A tyrosine supplies the only aromatic ring in an otherwise polar and aliphatic site on this target, an FHA domain-containing protein from Hyphomicrobiales. The binder is an 86-residue minibinder. All structures and outcomes here are computer predictions of how well the two proteins fit together, and none is measured.

Target: MSNETKITRRGEASGSGEALDDISTQLIRDKSNQVIGKLTVVEGPGAGNSVNVYSGTNQIGRGNDMRIQVNFGDDTISRQQHAVITYDAKNLEVRIYDGGKPGGLWVNGNRITADQAVKFGDLIKLGETTLKLEQA

Starting binder: QLNPNKPDFLDAKLIFNKKTRKAIVEADLEGEVYSPKFIAIKGAKILVITVYYFKDKIKLNVIYRKGKRNLAKTYEFPLKDLPKVQ

At the outset, the binder's Leu47, Val48 and Ile63 gather around that tyrosine, the target's Tyr97. Each step makes substitutions in the parent sequence, meaning the best design so far, and is compared with it. Below, residues belong to the binder unless marked as the target's.

## Step 1: two lysines

What does Lys18Ser + Lys59Met do?

Result: The variant ranks worse, with no reliable placement on the target. In the parent, the loop residue Lys18 rests against target Asp22, and Lys59 on strand 5 forms a salt bridge with target Asp65. Removing positive charge near these acids may matter, but the substitutions cannot be separated.

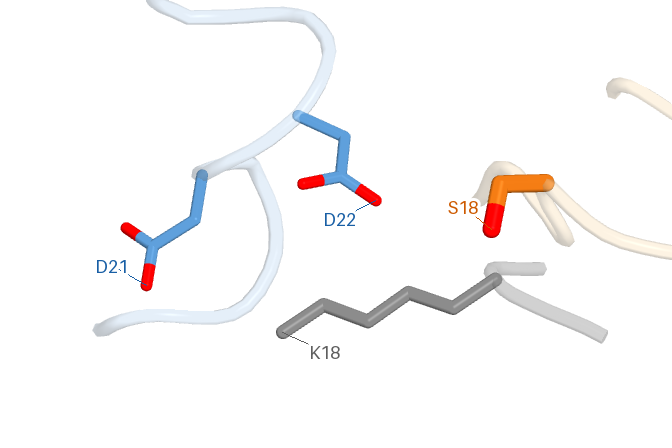
Lys18Ser, overlaid on the parent's pose near target Asp21 and Asp22, with the old side chain gray, the new one orange and the target blue. Only one of the repeated predictions is pictured each time, with dashes for its possible hydrogen bonds; the text follows the consensus of the predictions, so the two can differ.

## Step 2: strands 1 and 6

How does Phe16His + Ala72Trp fare?

Result: It ranks far better and becomes the parent sequence. Phe16 lay against target Ile23, whereas His16 makes a backbone hydrogen bond with target Ser24. Ala72 sat by target Gln81 and Gly99, whereas Trp72 meets target Lys101. The binder also repositions, bringing Phe9 to target Gln59 and Asp11 to the backbone of target Asp30 and Lys31. The gain may owe more to this arrangement than to either new side chain.

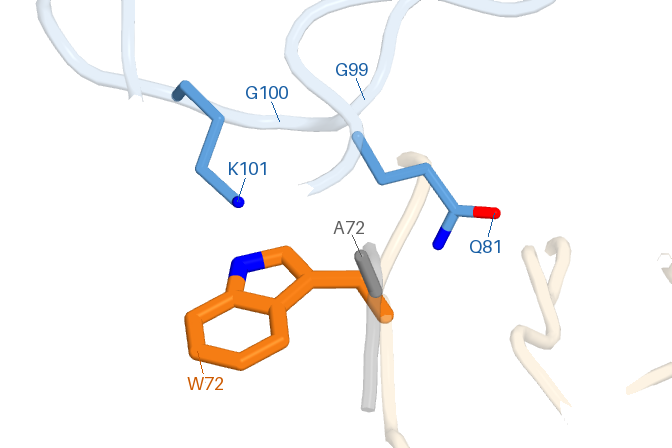
Ala72Trp with target Gln81, Gly99, Gly100 and Lys101.

## Step 3: charges on strand 1

What follows from Phe9Ala + Asp11Lys + Leu14Glu + Arg65Thr?

Result: The predicted loss is large, and no dependable pose emerges. Alanine removes the ring that lay against target Gln59 and Arg67, while Lys11 replaces an acid beside target Arg29 and Lys31. Lost packing and charge repulsion are both plausible causes.

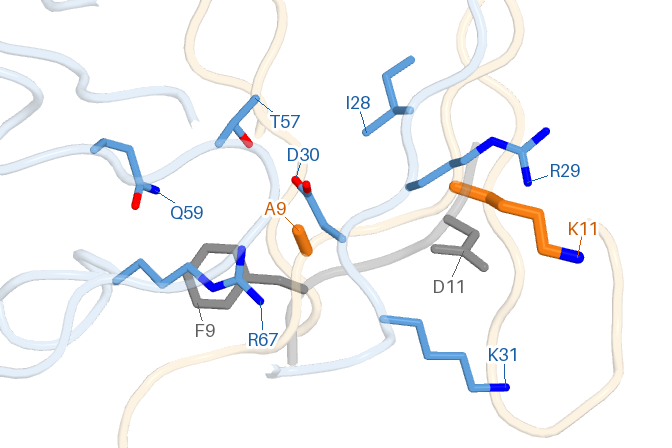
Phe9Ala + Asp11Lys, overlaid on the parent's pose near target Arg29, Lys31, Gln59 and Arg67.

## Step 4: leucines for phenylalanines

Where does Phe9Leu + Lys18Arg + Phe54Leu + Asn61His rank?

Result: It scores far below the parent. Leu9 keeps target Arg67 but not Gln59, and Leu54 only grazes target Asp65. His61 hydrogen-bonds to target Gln81 in place of Gln59, while Arg18 retains the backbone bond to target Asp22. The leucines may cover this surface less well than flat rings.

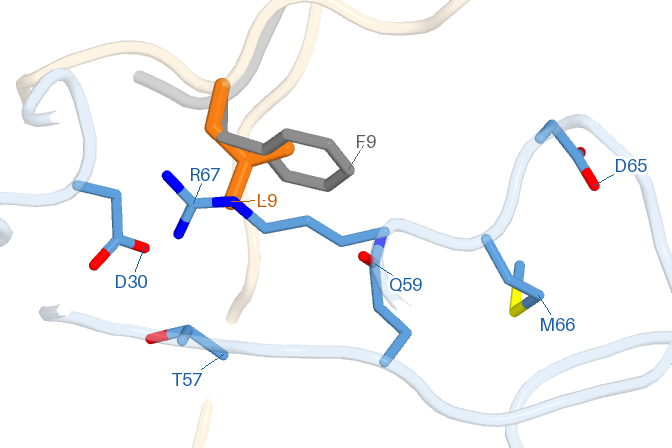
Phe9Leu with target Asp30, Gln59 and Arg67.

## Step 5: hydrophobic exchanges

What is the effect of Ile15Met + Leu47Phe?

Result: The pair is predicted to destabilize the complex severely, leaving its geometry uncertain. Ile15 only brushed target residues 23 to 25, while Leu47 on strand 4 leaned on target Tyr97. These contacts do not explain so large a loss.

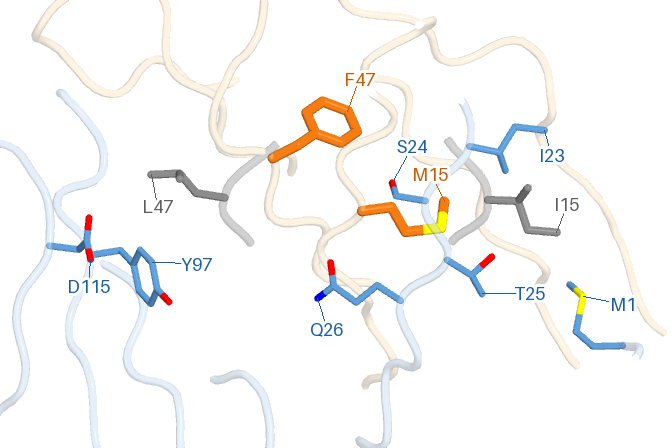
Ile15Met + Leu47Phe, overlaid on the parent's pose near target Ile23, Thr25 and Tyr97.

## Step 6: three strands

How does Asp11Asn + Leu47Trp + Ile49Val + Lys59Gly compare?

Result: It ranks far worse. Asn11 keeps its hydrogen bonds, Val49 still meets target Ile28, and Trp47 spans target Tyr97 and Asp115. However, the binder moves, and both Gly59 and Tyr52 lose hold of target Asp65. Added bulk at position 47 may be paid for elsewhere.

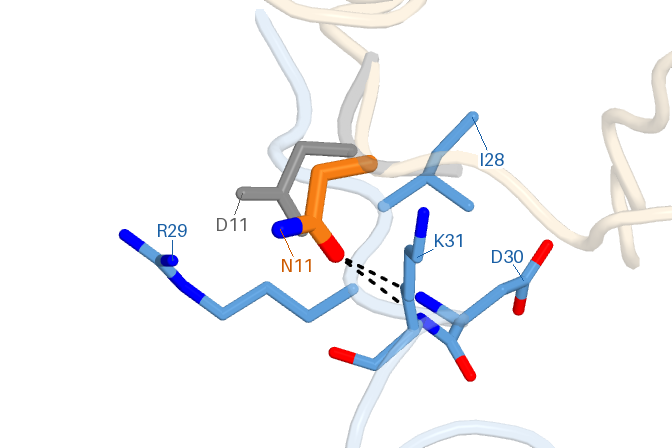
Asp11Asn with target Ile28, Arg29, Asp30 and Lys31.

## Step 7: moving a tyrosine

What comes of Leu10Tyr + Leu14Gln + Asn17Glu + Tyr52Met?

Result: The set is predicted to be very damaging. Tyr10 reaches target Gln59 and Arg67, and Gln14 hydrogen-bonds to target Tyr97. Yet Phe9 leaves target Gln59, Asp11 loses its bonds to the target backbone, and Met52 gives up the hydrogen bond to target Asp65. The new contacts apparently fail to replace the old.

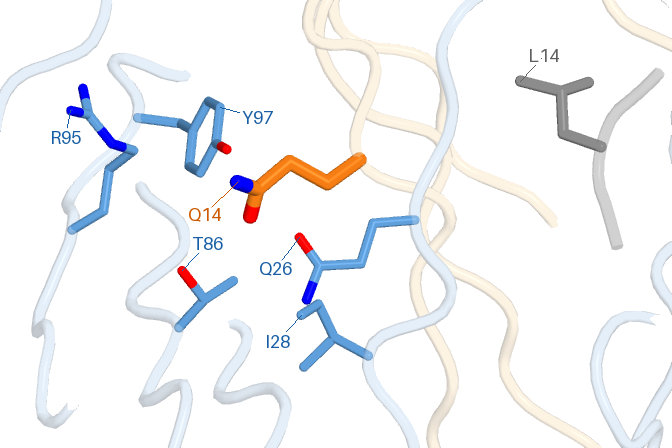
Leu14Gln with target Gln26, Ile28 and Tyr97, the parent overlaid on the new pose.

## Step 8: aliphatic side chains

What happens with Phe9Ile + Leu10Val + Ile15Leu + Ile63Val?

Result: The variant falls far below the parent in the ranking. In an altered pose, Ile9 misses target Gln59, the shorter Val63 scarcely reaches target Gln81 and Val84, and Val48 loses target Val84. This suggests that being hydrophobic is not enough, and that length and shape matter too.

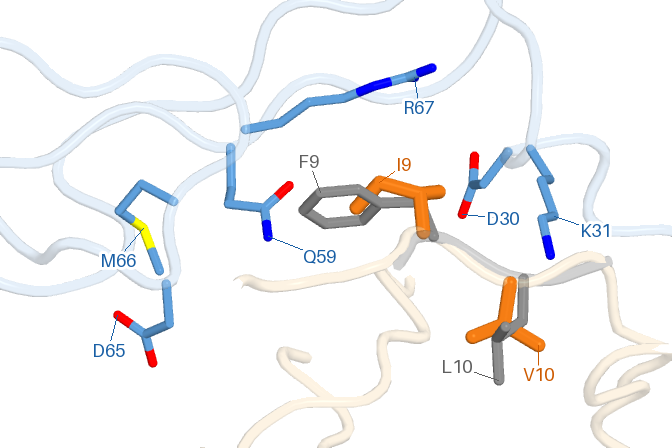
Phe9Ile + Leu10Val with target Asp30, Lys31, Gln59 and Arg67.

## Step 9: longer side chains

How does the design respond to Ala12Leu + Leu47Met?

Result: A large loss is predicted. Met47 still touches target Tyr97, but Leu12 loses both the packing and the backbone pairing that alanine had with target Ile28. Leucine may be too bulky where the two strands meet.

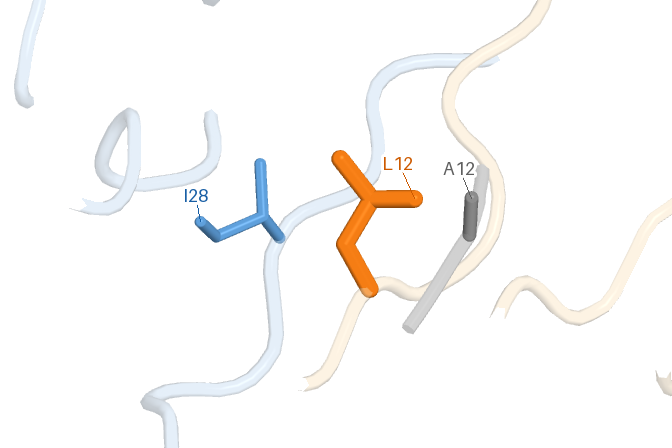
Ala12Leu with target Ile28.

## Step 10: polarity changes

What does Phe9Glu + Asp11Trp + Ile63Gln + Trp72Thr bring?

Result: It ranks far worse, and the binder cannot be placed with confidence. Polar groups replace the hydrophobic side chains facing target Gln59, Val84 and Lys101, while a bulky ring replaces the acid near target Arg29. Any of these could contribute.

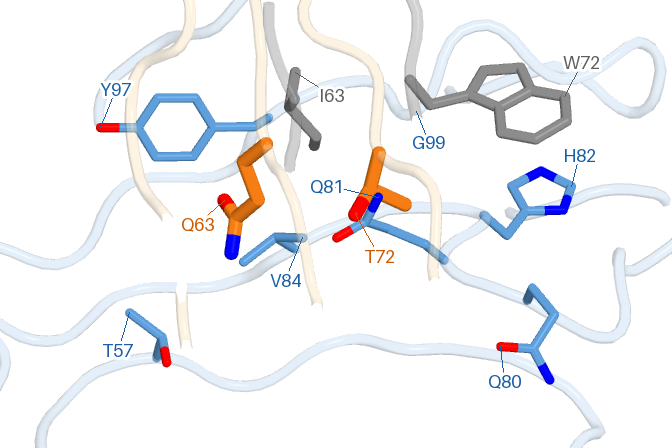
Ile63Gln + Trp72Thr, overlaid on the parent's pose near target Gln81, Val84, Tyr97 and Gly99.

## Step 11: strand 4

Where does Leu47Phe + Tyr52Arg land?

Result: It scores below the parent. Phe47 extends from target Tyr97 to Ala114 and Asp115, and Arg52 forms a salt bridge with target Asp65. Meanwhile, Phe54 loses that aspartate and Phe9 loses target Gln59. An attractive charge pair does not guarantee a predicted gain.

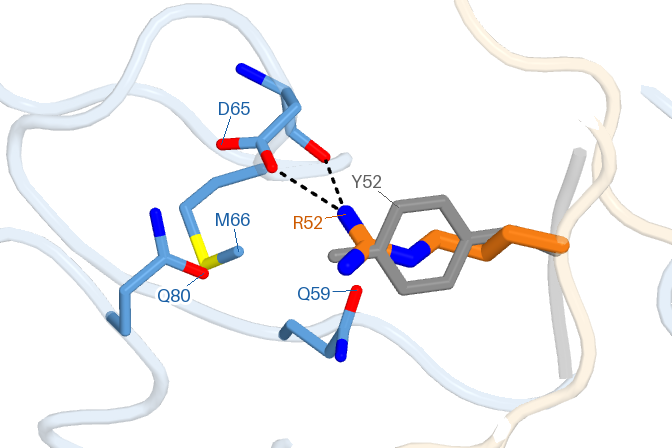
Tyr52Arg with target Gln59, Asp65, Met66 and Gln80.

## Step 12: strands 1 and 5

What is the outcome of Ile15Val + Lys59Phe?

Result: The pair is predicted to be tolerated, ranking about level with the parent, which stays in place. Val15 skims the target as isoleucine did. Phe59 gives up the salt bridge to target Asp65, while Leu14 and Lys18 gain contact with target Gln26 and Asp22, respectively. The bridge therefore looks dispensable in this setting.

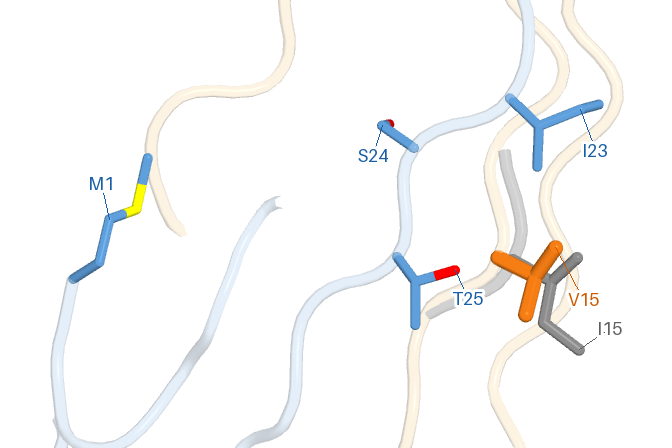
Ile15Val with target Ile23, Ser24 and Thr25.

## Step 13: smaller side chains

How does Leu47Ala + Trp72Gln rank?

Result: It is predicted to be strongly destabilizing. Ala47 still touches target Tyr97, and Gln72 trades target Lys101 for hydrogen bonds to the backbone of target Gln81 and Gly99. The binder settles differently and Asp11 lets go of target Asp30 and Lys31, which may outweigh the new bonds.

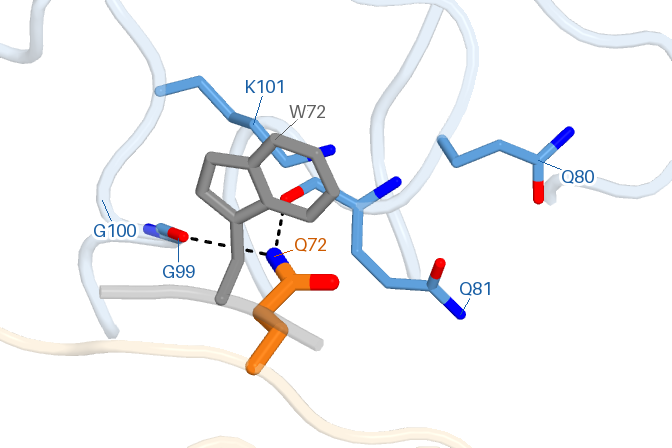
Trp72Gln with target Gln81, Gly99 and Lys101.

## Step 14: rings and acids

What results from Phe9Trp + Lys13Glu + Ile15Phe + Asn61Asp?

Result: The variant scores far below the parent. Glu13 approaches target Arg29 and Phe15 covers target residues 25 to 27, but Trp9 finds no lasting partner. Asp61 loses the hydrogen bond to target Gln59, and Ala12 unpairs from target Ile28. The larger rings may push strand 1 out of alignment.

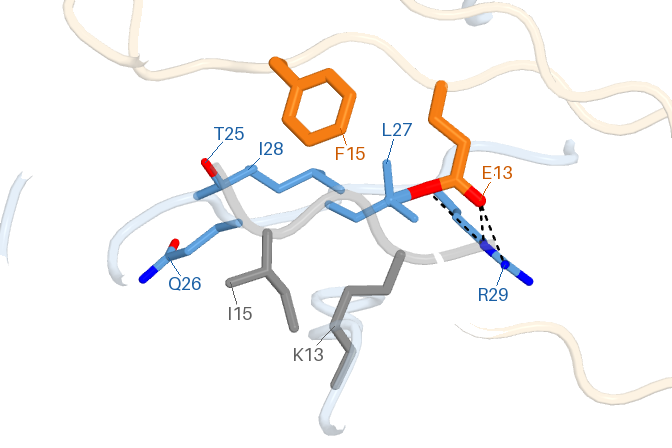
Lys13Glu + Ile15Phe with target Thr25, Leu27 and Arg29, the parent overlaid on the new pose.

## Step 15: strands 1 and 4

What about Ala12Val + Val48Asn + Ile49Leu + Phe54Met?

Result: The predicted damage is heavy. Val12 and Leu49 both stay with target Ile28. However, Asn48 abandons target Val84 and Tyr97, and Met54 only brushes target Asp65. A polar amide is probably a poor match for the hydrophobic patch that Val48 covered.

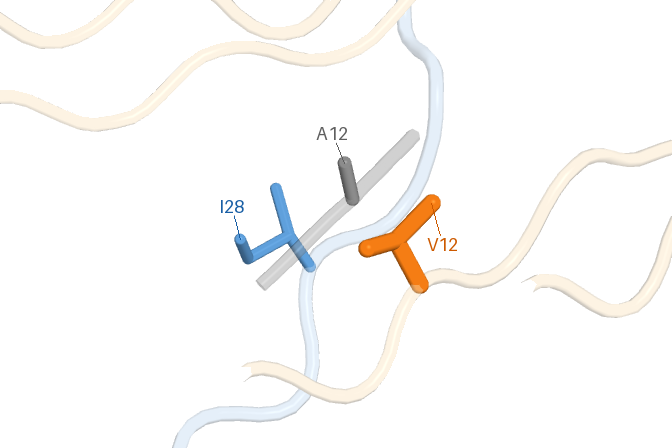
Ala12Val with target Ile28.

## Step 16: leucines and charges

How does Phe9Leu + Leu14Lys + Asn17Asp + Phe54Leu perform?

Result: It ranks far worse, with no trustworthy pose. The leucines repeat those of step 4. The new charges fall where Leu14 paired with target Gln26 and Asn17 met target Ile23, so they may also disturb the strand pairing.

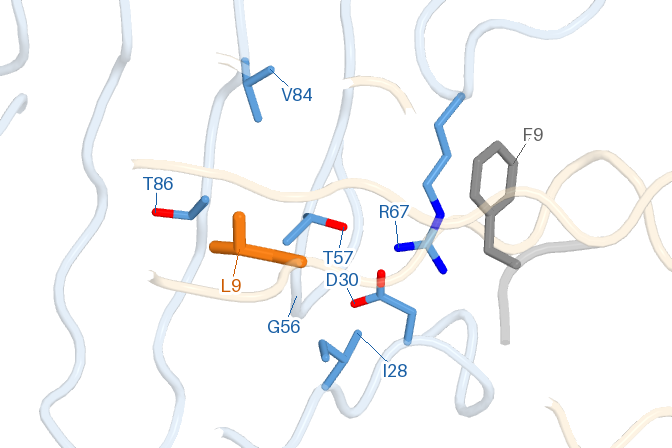
Phe9Leu, overlaid on the parent's pose near target Ile28, Asp30 and Arg67.

## Step 17: a loop and two strands

What changes with Lys18Met + Ile49Phe + Tyr52Phe + Lys59Asp?

Result: The complex is predicted to be far less stable. Met18 pairs with target Ser24 instead of Asp22 and Ala12 parts from target Ile28, suggesting that the strand has slipped. Phe49 spreads over target residues 28 to 30. Neither Phe52, which lacks the hydroxyl, nor the negative Asp59 holds target Asp65.

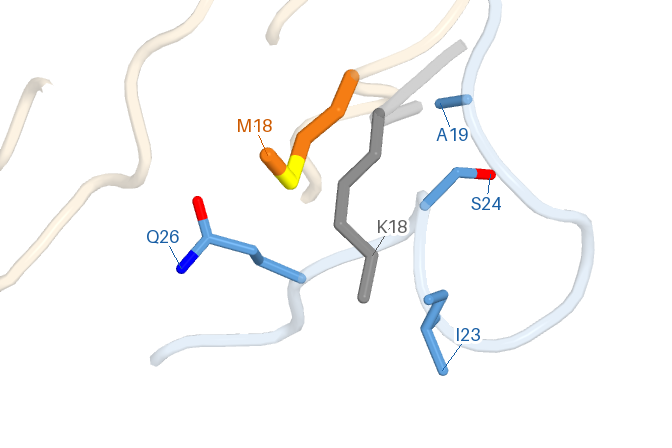
Lys18Met with target Ile23, Ser24 and Gln26, the parent overlaid on the new pose.

## Step 18: four strands

What does His16Phe + Pro36Ala + Lys57Ile + Trp72Ala do?

Result: It ranks better and is carried forward. Phe16 keeps the backbone bond to target Ser24, Ala72 returns to target Gln81, and Asn70 pairs with target Thr113. Both substitutions of step 2 are undone, so neither is required for this arrangement. Positions 36 and 57 make no lasting target contact before or after. They may act through the binder's own fold, but the contacts do not settle this.

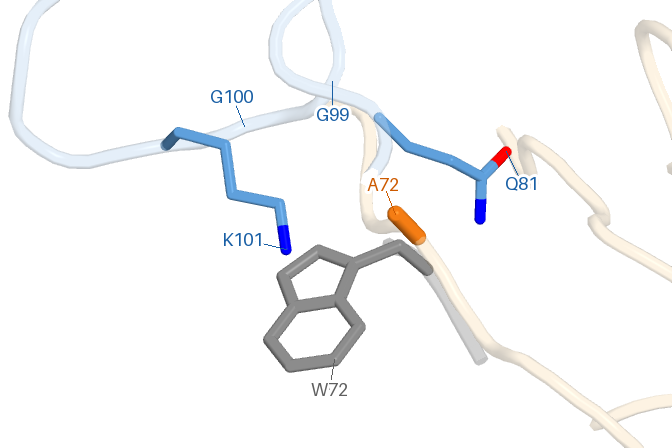
Trp72Ala with target Gln81, Gly99, Gly100 and Lys101.

## What the predictions favor

The design from step 18 is the best overall. It ranks far above the start, with a confidently modelled interface, yet differs from it only by Pro36Ala + Lys57Ile.

Final binder: QLNPNKPDFLDAKLIFNKKTRKAIVEADLEGEVYSAKFIAIKGAKILVITVYYFKDIIKLNVIYRKGKRNLAKTYEFPLKDLPKVQ

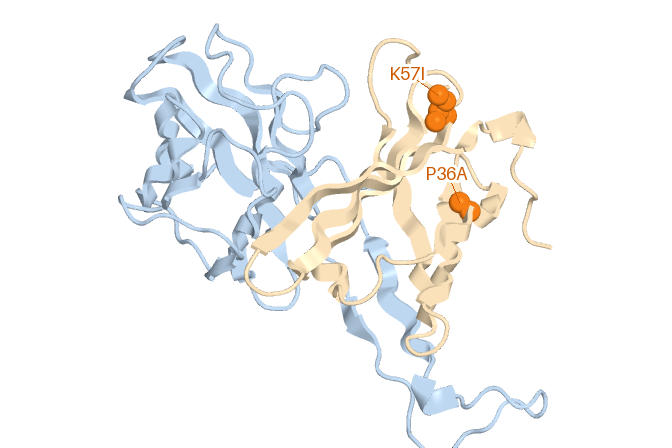
The final complex, with the target pale blue, the binder pale orange and side chains that differ from the start as orange spheres.

Because substitutions always come in groups, preferences at single positions are inferences. The predictions favor backbone pairing of binder residues 12, 14, 16 and 18 with target Ile28, Gln26, Ser24 and Asp22, respectively. They go with a small side chain at 12, an aspartate at 11 beside target Arg29 and Lys31, and a phenylalanine at 9 against target Gln59 and Arg67.

Medium-sized aliphatic side chains at 47, 48, 49 and 63 suit the patch formed by target Ile28, Val84 and Tyr97. Tyr52 and Phe54 suit target Asp65, and Asn61 offers a hydrogen bond to target Gln59. Positions 15, 16, 59 and 72 allow some variation.

The changes to avoid are those that accompany predicted losses: replacing Phe9 or Leu47, enlarging Ala12, making the hydrophobic patch polar, and adding side-chain contacts at the expense of the strand pairing.